Fitting an antibody to a DUF6508 domain

How can an antibody grip a surface where oily and charged side chains lie side by side? This site on a DUF6508 domain-containing protein from Acetoanaerobium mixes aromatic and aliphatic groups with acids and bases, spread over helices and loops. A binder must cover nonpolar surface without stranding polar groups away from water. All structures and binding effects described here are predicted by computation, and none is an experimental observation.

Target: MNNKDKKQLLINLHVPNTEYKHEVFYKALQEMDDLIGDYSKYFIDMDVDKALELTATANYELCCALLTLTLREDYWSEGSFEERYKAGQIMDIVNRMIELLE

Starting antibody Fv: VH: EVQLVESGAEVKKPGSSVKVSCMASGGTSNTYLDSWVRQAPGQGLEWMGGIIPIYGRTNYAQKFQGRVTITADASTSTVYMELSSLRSEDTAVYYCARESLPVPPIQATEPEDVWGQGTTVTVSS VL: QSALTQPASLSGSPGQSITISCSGSSSNVGYIAFVSWYQQHPGKAPKLIIYDVSNRPSGVSDRLSGSKSGTTASLTISGLQAEDEADYYCSSEDVDFKPVFGGGTKLTVL

Backbone model:
Amino acid sequence: MNNKDKKQLLINLHVPNTEYKHEVFYKALQEMDDLIGDYSKYFIDMDVDKALELTATANYELCCALLTLTLREDYWSEGSFEERYKAGQIMDIVNRMIELLE
Amino acid sequence: EVQLVESGAEVKKPGSSVKVSCMASGGTSNTYLDSWVRQAPGQGLEWMGGIIPIYGRTNYAQKFQGRVTITADASTSTVYMELSSLRSEDTAVYYCARESLPVPPIQATEPEDVWGQGTTVTVSS
Amino acid sequence: QSALTQPASLSGSPGQSITISCSGSSSNVGYIAFVSWYQQHPGKAPKLIIYDVSNRPSGVSDRLSGSKSGTTASLTISGLQAEDEADYYCSSEDVDFKPVFGGGTKLTVL
Repeated sequence: MNNKDKKQLLINLHVPNTEYKHEVFYKALQEMDDLIGDYSKYFIDMDVDKALELTATANYELCCALLTLTLREDYWSEGSFEERYKAGQIMDIVNRMIELLE
Repeated sequence: EVQLVESGAEVKKPGSSVKVSCMASGGTSNTYLDSWVRQAPGQGLEWMGGIIPIYGRTNYAQKFQGRVTITADASTSTVYMELSSLRSEDTAVYYCARESLPVPPIQATEPEDVWGQGTTVTVSS
Repeated sequence: QSALTQPASLSGSPGQSITISCSGSSSNVGYIAFVSWYQQHPGKAPKLIIYDVSNRPSGVSDRLSGSKSGTTASLTISGLQAEDEADYYCSSEDVDFKPVFGGGTKLTVL
């Protein structure tokens, strides 16, 4: 998928009247081929909250790793993805990715 | 390196339950998923469920929801799988497997993925 | 039914390269970013040979390599040897990160 199509797909995640589920973000990253299987290499000795502080200055690959991390966090901490979405942390990553594709 | 040793073979009647144990030794990982995977004769691998002991978090495959219970006993480093309401199609080898989970804070170590020897469970009248 | 599709069997001659495919569905399961590959010899437990698509654990031969493209992961075995004759399973995770196994591929070395 080229950068123009990726950018549009990320922009489409801003649908204000759609109930969000983690599946929507998972499938978006999957379609873009941006799920980072070895994301753990970016977050040595830091917890999820510390990792999310990197968002503002992250490059595109690190943003993909942050999204993959938050999606997978829900596996061991049920409900965490929705909580981070409501806190604006998920869309902060998405917005950074859109900025980096411009 | 962790080693996983399972309990011995079982012969069961339809309608009964079986409880298989998996004892870990030698490992140092604190965050891992302990899974149960079965394999019927001549068939493929089928994930049944797993437990993340440090979080007490269990997950089950939809097919086994309501029939399988997975528990852990940290004092003996043992994980248990109990399958109830046994049928002839439950005849299989039951493996326990441990894999490292990439749960932050991340350690800079090679992930572990280790399997027990398998426990044969035969369900016959 | 497996959500990860593998060919049921493949064969190759000693010294050749063989590629085993593992395809997922984009709508249900096909989360191949976390693909692992397992080798199982008769009567033995499965052994992890590839994790995170392309990484080899210590002690696994560099003749084995993994890759992906789209919703398809591939295991390539180069320089085929008799010891490579085994069943091979791909594994991934669904959208809820529950493990899923492919149906398995019986590899015969002639």

The prefixes H: and L: mark the binder's heavy and light chains, each numbered sequentially, and unprefixed residues belong to the target. Each variant is made from, and compared with, the best design so far, called the incumbent.

What does L:S27D do in CDR-L1?

Prediction: The computed effect is neutral. Serine only grazes K27, and aspartate does the same, forming no salt bridge despite its opposite charge. Elsewhere, the backbone of L:V95 loses its hydrogen bond to H22. The starting design remains the incumbent.

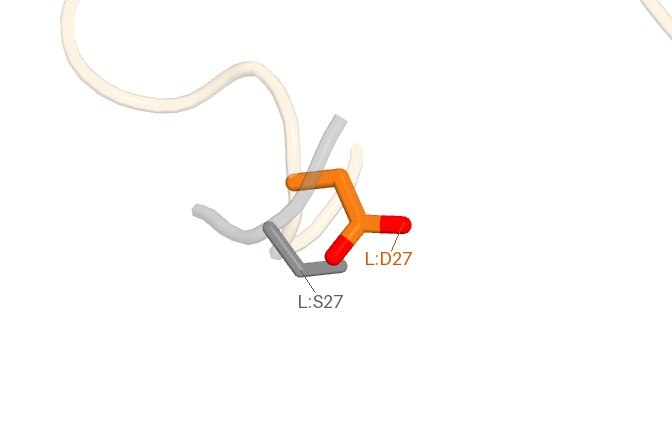
L:S27D has no target residue near enough to draw; close-ups show the old side chain in gray, the new in orange and target residues in blue. These views use one predicted model apiece and draw its polar contacts as dashes; the text follows the consensus of the predictions, so the two can differ.

What happens when H:P105A, L:S27D, L:F34M and L:F97G come together?

Prediction: The effect is computed to be strongly unfavorable, and no reliable binding arrangement emerges. In the incumbent, H:P105 in CDR-H3 rests against D45 and M46, L:F34 in CDR-L1 against G37, T68 and R72, and L:F97 in CDR-L3 against Y26, L71, R72 and Y75. Removing two aromatic rings and a rigid proline could cost both packing and loop shape, though the blame cannot be divided.

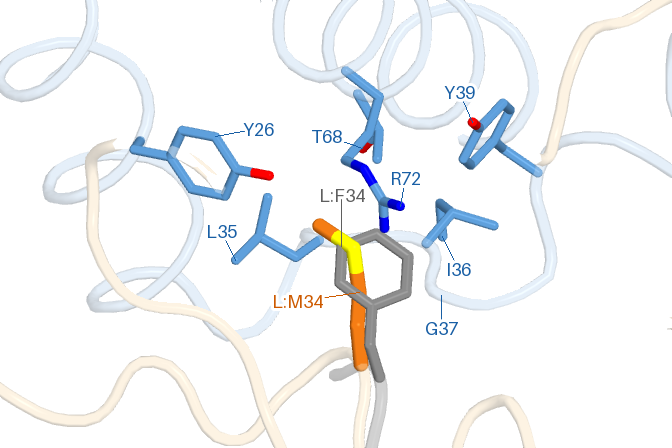
L:F34M is shown with target residues including Y26, G37, T68 and R72.

How do H:P105G, H:A108L, L:F34Y and L:D94E fare as a set?

Prediction: Their predicted effect is strongly negative, and the model cannot place the antibody with confidence. Glycine may loosen CDR-H3, leucine adds bulk where H:A108 meets I44, and tyrosine adds a hydroxyl near T68 and R72. Glutamate lengthens a CDR-L3 acid that only brushes Y26. Any of these might contribute.

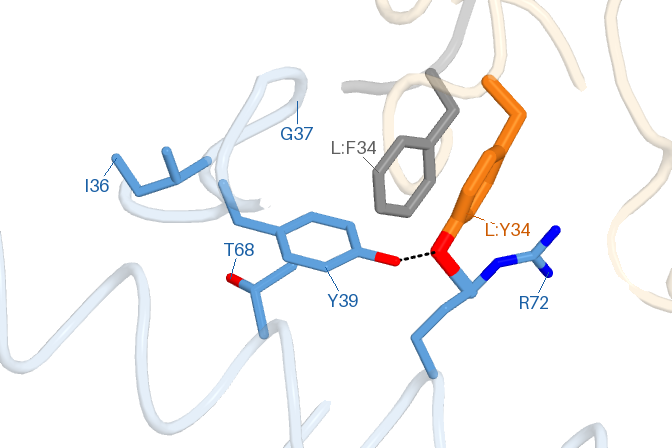
L:F34Y is shown with I36, G37, Y39, T68 and R72.

What comes of H:I106L in CDR-H3?

Prediction: The modelled effect is negligible, so the incumbent stays. Leucine gives up isoleucine's contact with I44 but keeps the packing on S40 and the backbone hydrogen bond with D45. In this arrangement, either branching of the aliphatic side chain seems acceptable.

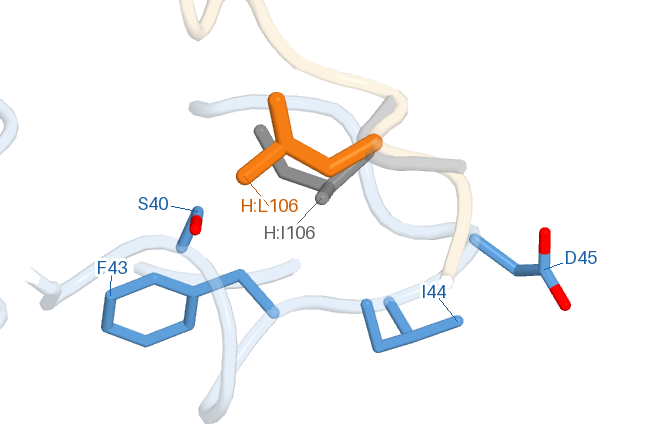
H:I106L is shown with S40, F43, I44 and D45.

What about H:P104F with L:S26V, L:A33L and L:K98R?

Prediction: This combination is computed to be highly unfavorable. H:P104 in CDR-H3 lies against D47, V48, L69 and W76. Phenylalanine loses L69, while neighboring H:P102 loses its hold on Y39, suggesting that the ring displaces the loop. In CDR-L1, L:L33 adds Y26 to its L35 contact and L:V26 loses a glancing touch on Q30. Neither residue at L:98 engages the target. No single replacement is isolated.

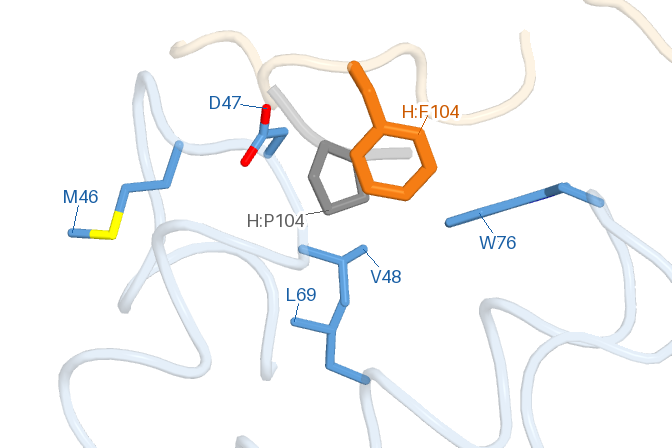
H:P104F is shown with M46, D47, V48, L69 and W76.

And H:P104S by itself?

Prediction: The predicted effect is sharply negative, with no dependable placement of the binder. Serine lacks proline's backbone constraint and brings a hydroxyl toward the nonpolar V48, L69 and W76. Either change might unsettle the loop.

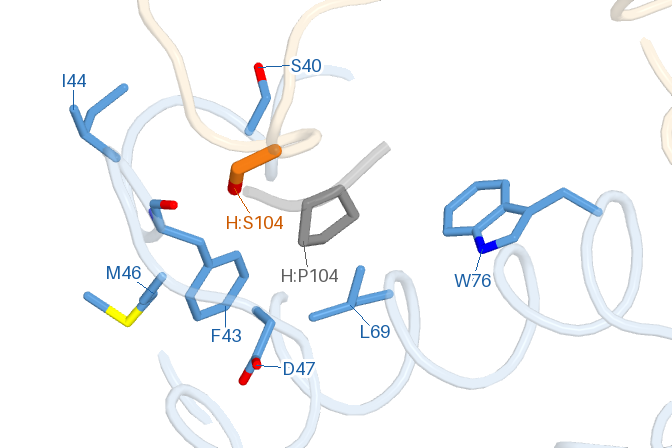
H:P104S, with the variant laid onto the earlier design's pose, is shown among residues including M46, D47, L69 and W76.

What follows from H:T31I, H:P104G, H:P111Y and L:F97Y together?

Prediction: The predicted effect is positive, and all four replacements enter the new incumbent. H:G104 gives up proline's packing and only skims M46 and D47. H:I106 now packs on M46 and forms a backbone hydrogen bond with it, also reaching F43, V48 and L69. Since serine fared badly at H:104, smallness alone is an unlikely explanation; glycine's backbone freedom may let the loop settle differently.

L:Y97 keeps Y75 and exchanges phenylalanine's other packing for a hydrogen bond to the L71 backbone, which its hydroxyl makes possible. H:P102 gains W76 but loses its hydrogen bond to Y39, and CDR-H2 loses some packing on Y75 and W76. Positions H:31 in CDR-H1 and H:111 in CDR-H3 have no stable target contact before or after. The credit belongs to the set.

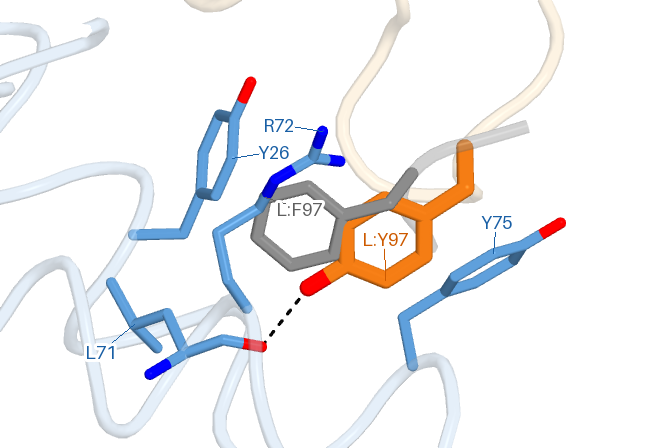
L:F97Y is shown with Y26, L71, R72 and Y75.

Where do H:R57K, H:I106Y, L:A33T and L:F34L lead?

Prediction: Together they are computed to be very unfavorable, and the antibody shifts on the target. H:Y106 retains none of isoleucine's broad contact, perhaps because its ring does not fit. L:L34 only grazes the surface where phenylalanine covered Y26, G37, Y39, T68 and R72. In CDR-H2, H:K57 trades arginine's hold on Y75 for a salt bridge with E78, while L:T33 stays on L35. The lost packing is a plausible cause, but it cannot be pinned on one replacement.

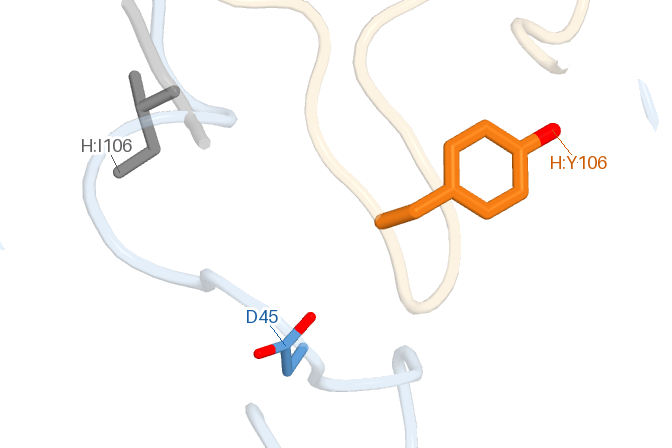
H:I106Y is shown near D45, with the old binder laid onto the new pose.

How does the variant with H:R57G, L:D52E, L:E93Q and L:Y97H compare?

Prediction: Its predicted effect is negative. L:D52 in CDR-L2 and L:E93 in CDR-L3 both form salt bridges with R72 in the incumbent. The longer L:E52 hydrogen-bonds to S40 instead, and uncharged L:Q93 offers R72 only a hydrogen bond. H:G57 lets go of Y75, and L:H97 swaps its bond to L71 for one to D74. The new hydrogen bonds may not repay the lost charge pairing and Y75 contact.

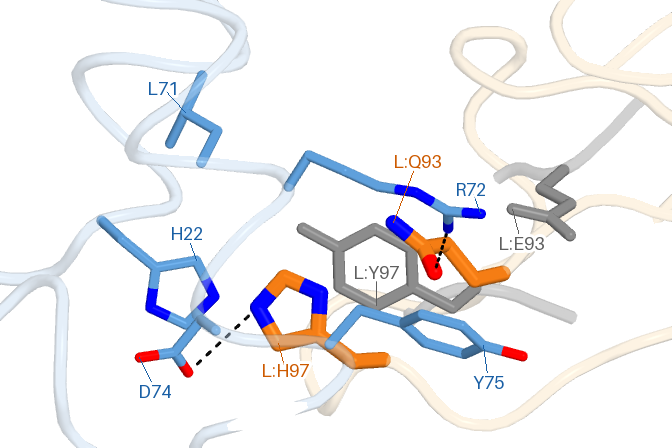
L:Y97H and L:E93Q are shown with H22, L71, R72, D74 and Y75.

What is the effect of L:Y31S in CDR-L1?

Prediction: It is computed to be essentially neutral. Tyrosine lies against Q30 and L35, whereas serine just brushes Q30, so this ring's packing appears to contribute little. The incumbent keeps its tyrosine.

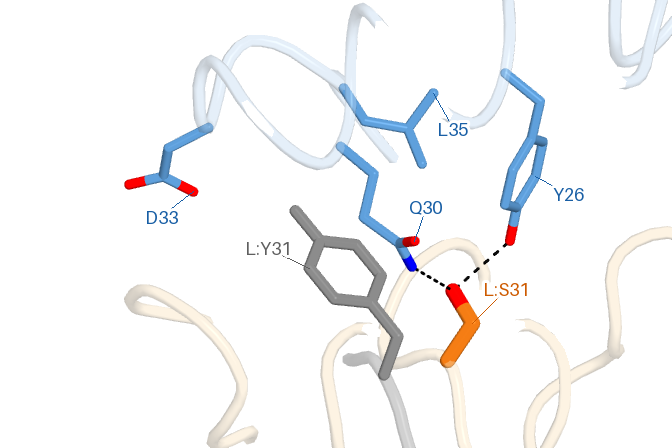
L:Y31S is shown with Y26, Q30, D33 and L35.

What if H:G104A joins L:S27D, L:S54W and L:Y97N?

Prediction: The modelled effect is unfavorable. Alanine packs on D47, while H:I106 loses M46, D47 and V48. In CDR-L2, tryptophan replaces the hydrogen bond from L:S54 to D38 with a faint touch. L:N97 stays on Y75 but bonds to Y26 instead of L71, and L:D27 finds no partner. With several contacts altered, the cause remains open.

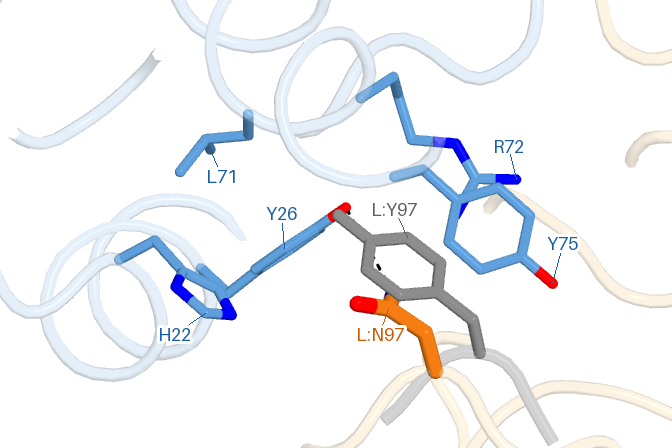
L:Y97N is shown with H22, Y26, L71, R72 and Y75.

What does L:D94I do in CDR-L3?

Prediction: The predicted effect is negative. Aspartate scarcely touches Y26 and isoleucine makes no lasting contact, but neighboring L:V95 loses its packing on E23 and Y26. The aspartate may help shape the loop that presents that valine.

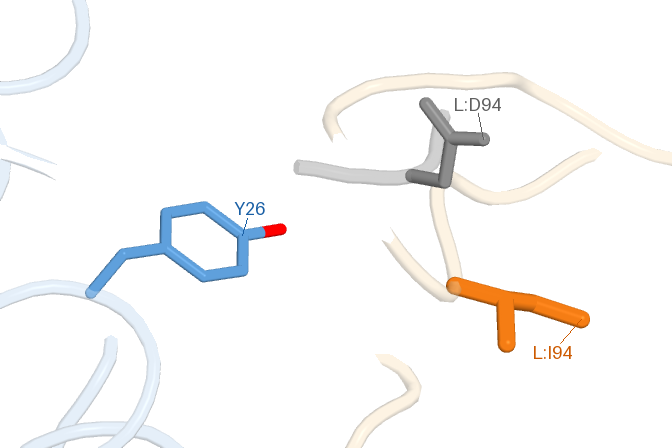
L:D94I is shown near Y26.

How does L:V53N fare in CDR-L2?

Prediction: This replacement is computed to be unfavorable. Valine rests on G37, whose lack of a side chain leaves the target backbone open to close packing, and polar asparagine hardly reaches it. Although L:A33 gains Y26, H:I106 loses M46, D47 and V48, suggesting that a light-chain change can affect how the heavy chain sits.

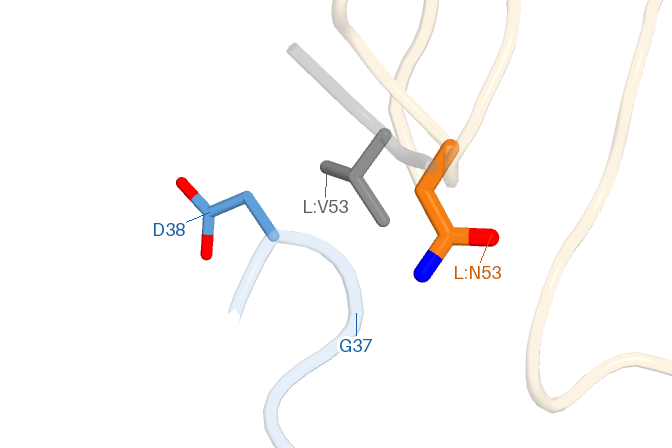
L:V53N is shown with G37 and D38.

What results from H:P102W, L:N28H, L:Y31K and L:F34Q?

Prediction: The computed effect is strongly negative, and no trustworthy complex emerges. Tryptophan adds bulk where H:P102 in CDR-H3 meets W76. In CDR-L1, histidine replaces an asparagine that grazes Q30, and two rings give way to flexible polar chains. As serine is tolerated at L:31, losing the broadly packed L:F34 is the more suspect of those two changes, though neither is isolated.

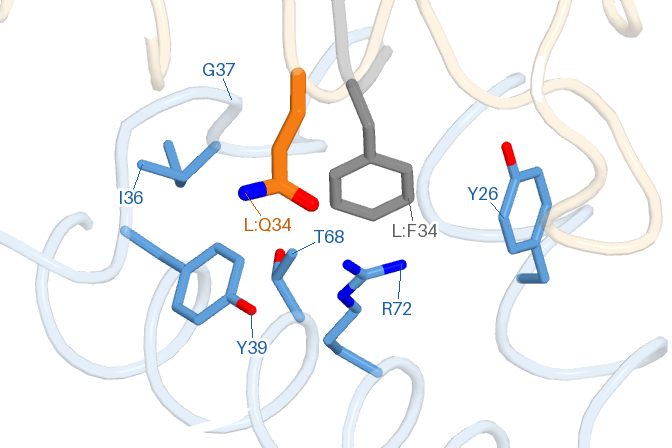
L:F34Q is shown with target residues including G37, Y39, T68 and R72.

What happens with H:G104L alone?

Prediction: The predicted effect is negative. Leucine packs on F43, D47 and L69, far more than glycine does, and H:P105 gains M46 and D47. However, H:I106 loses F43, M46 and its backbone hydrogen bond to M46. The two positions seem to compete for one patch, which H:I106 apparently fills better.

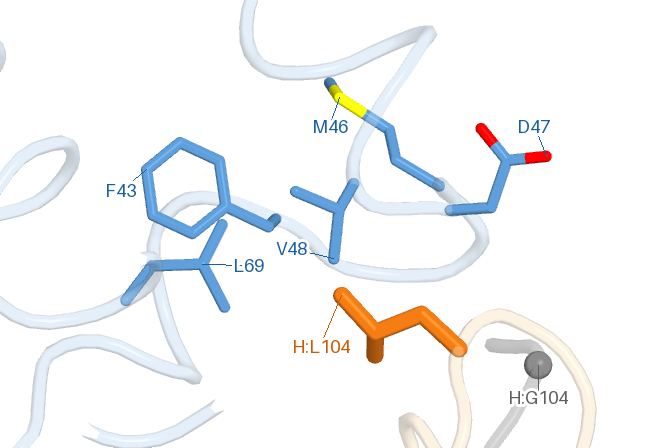
H:G104L is shown with F43, M46, D47, V48 and L69.

What about H:Q107P in CDR-H3?

Prediction: The change is computed to be unfavorable. Glutamine lies against S40, and proline makes no sustained target contact. Proline also removes a backbone NH and restricts the chain directly after H:I106, which may add to the cost.

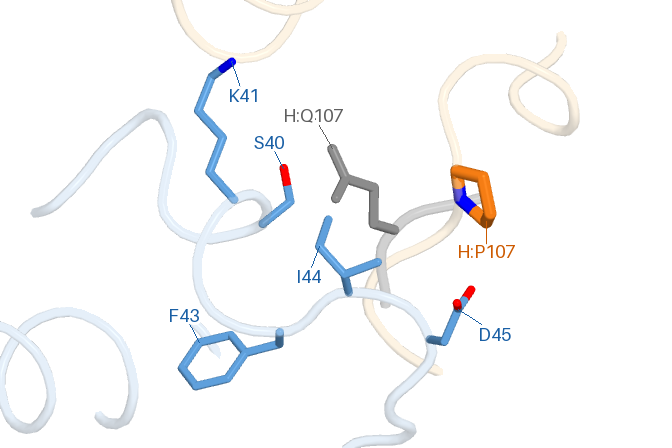
H:Q107P is shown with S40, K41, F43, I44 and D45.

What does L:N28D do in CDR-L1?

Prediction: Its predicted effect is positive, making this variant the incumbent. Asparagine only brushes Q30, whereas the similarly sized aspartate forms a salt bridge with K27. That pairing probably explains the gain, even though framework residue L:K68 loses its salt bridge with D33. Placement seems to matter, since aspartate at adjacent L:27 formed no such pair.

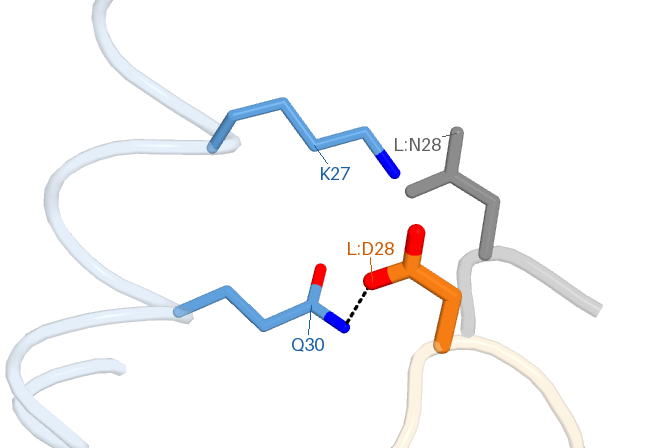
L:N28D is shown with K27 and Q30.

How does H:S100T fare in CDR-H3?

Prediction: The effect is computed to be unfavorable, so serine stays. Neither residue has a stable target contact, and the contacts do not explain the result.

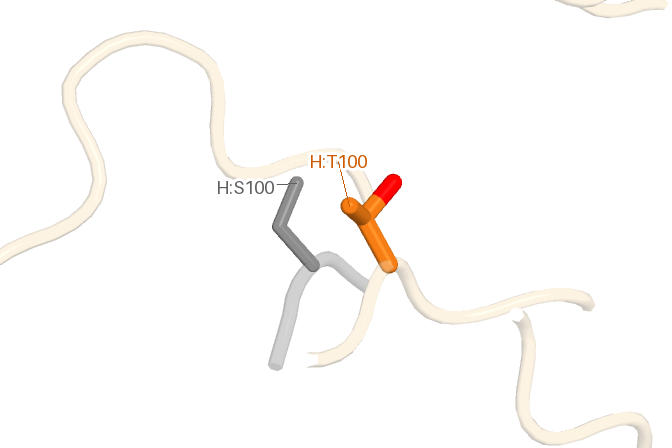
H:S100T is shown with no target residue near enough to draw.

The best design overall carries H:T31I, H:P104G, H:P111Y, L:N28D and L:F97Y. It is predicted to be far better than the start, with moderate confidence in its modelled interface.

Final design: VH: EVQLVESGAEVKKPGSSVKVSCMASGGTSNIYLDSWVRQAPGQGLEWMGGIIPIYGRTNYAQKFQGRVTITADASTSTVYMELSSLRSEDTAVYYCARESLPVGPIQATEYEDVWGQGTTVTVSS VL: QSALTQPASLSGSPGQSITISCSGSSSDVGYIAFVSWYQQHPGKAPKLIIYDVSNRPSGVSDRLSGSKSGTTASLTISGLQAEDEADYYCSSEDVDYKPVFGGGTKLTVL

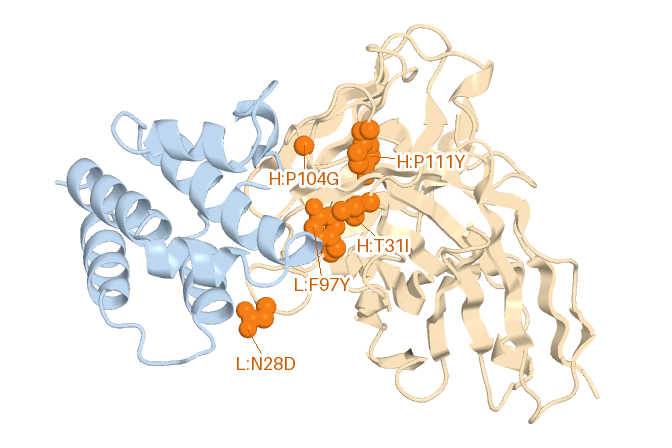
The final complex has the target in pale blue, the binder in pale orange and side chains that differ from the start as orange spheres.

What, then, does this target want from a binder?

The predictions favor an aliphatic side chain at H:106, covering F43, M46, V48 and L69 while its backbone bonds to M46. In that arrangement, glycine at H:104 appears to leave it room. They favor acids that reach the target's bases, with L:D28 at K27 and both L:D52 and L:E93 at R72.

Around these, the best design holds L:F34 against G37, Y39, T68 and R72, L:V53 on G37, and H:Q107 on S40. L:Y97, H:R57 and H:P102 together cover Y75 and W76. Support for keeping L:F34, those last three residues and the acids at R72 comes from combined replacements, so it is less direct.

The predictions disfavor serine or leucine at H:104, proline at H:107, asparagine at L:53, isoleucine at L:94 and threonine at H:100. Above all, they argue against gaining a contact at one position by displacing a well-seated neighbor.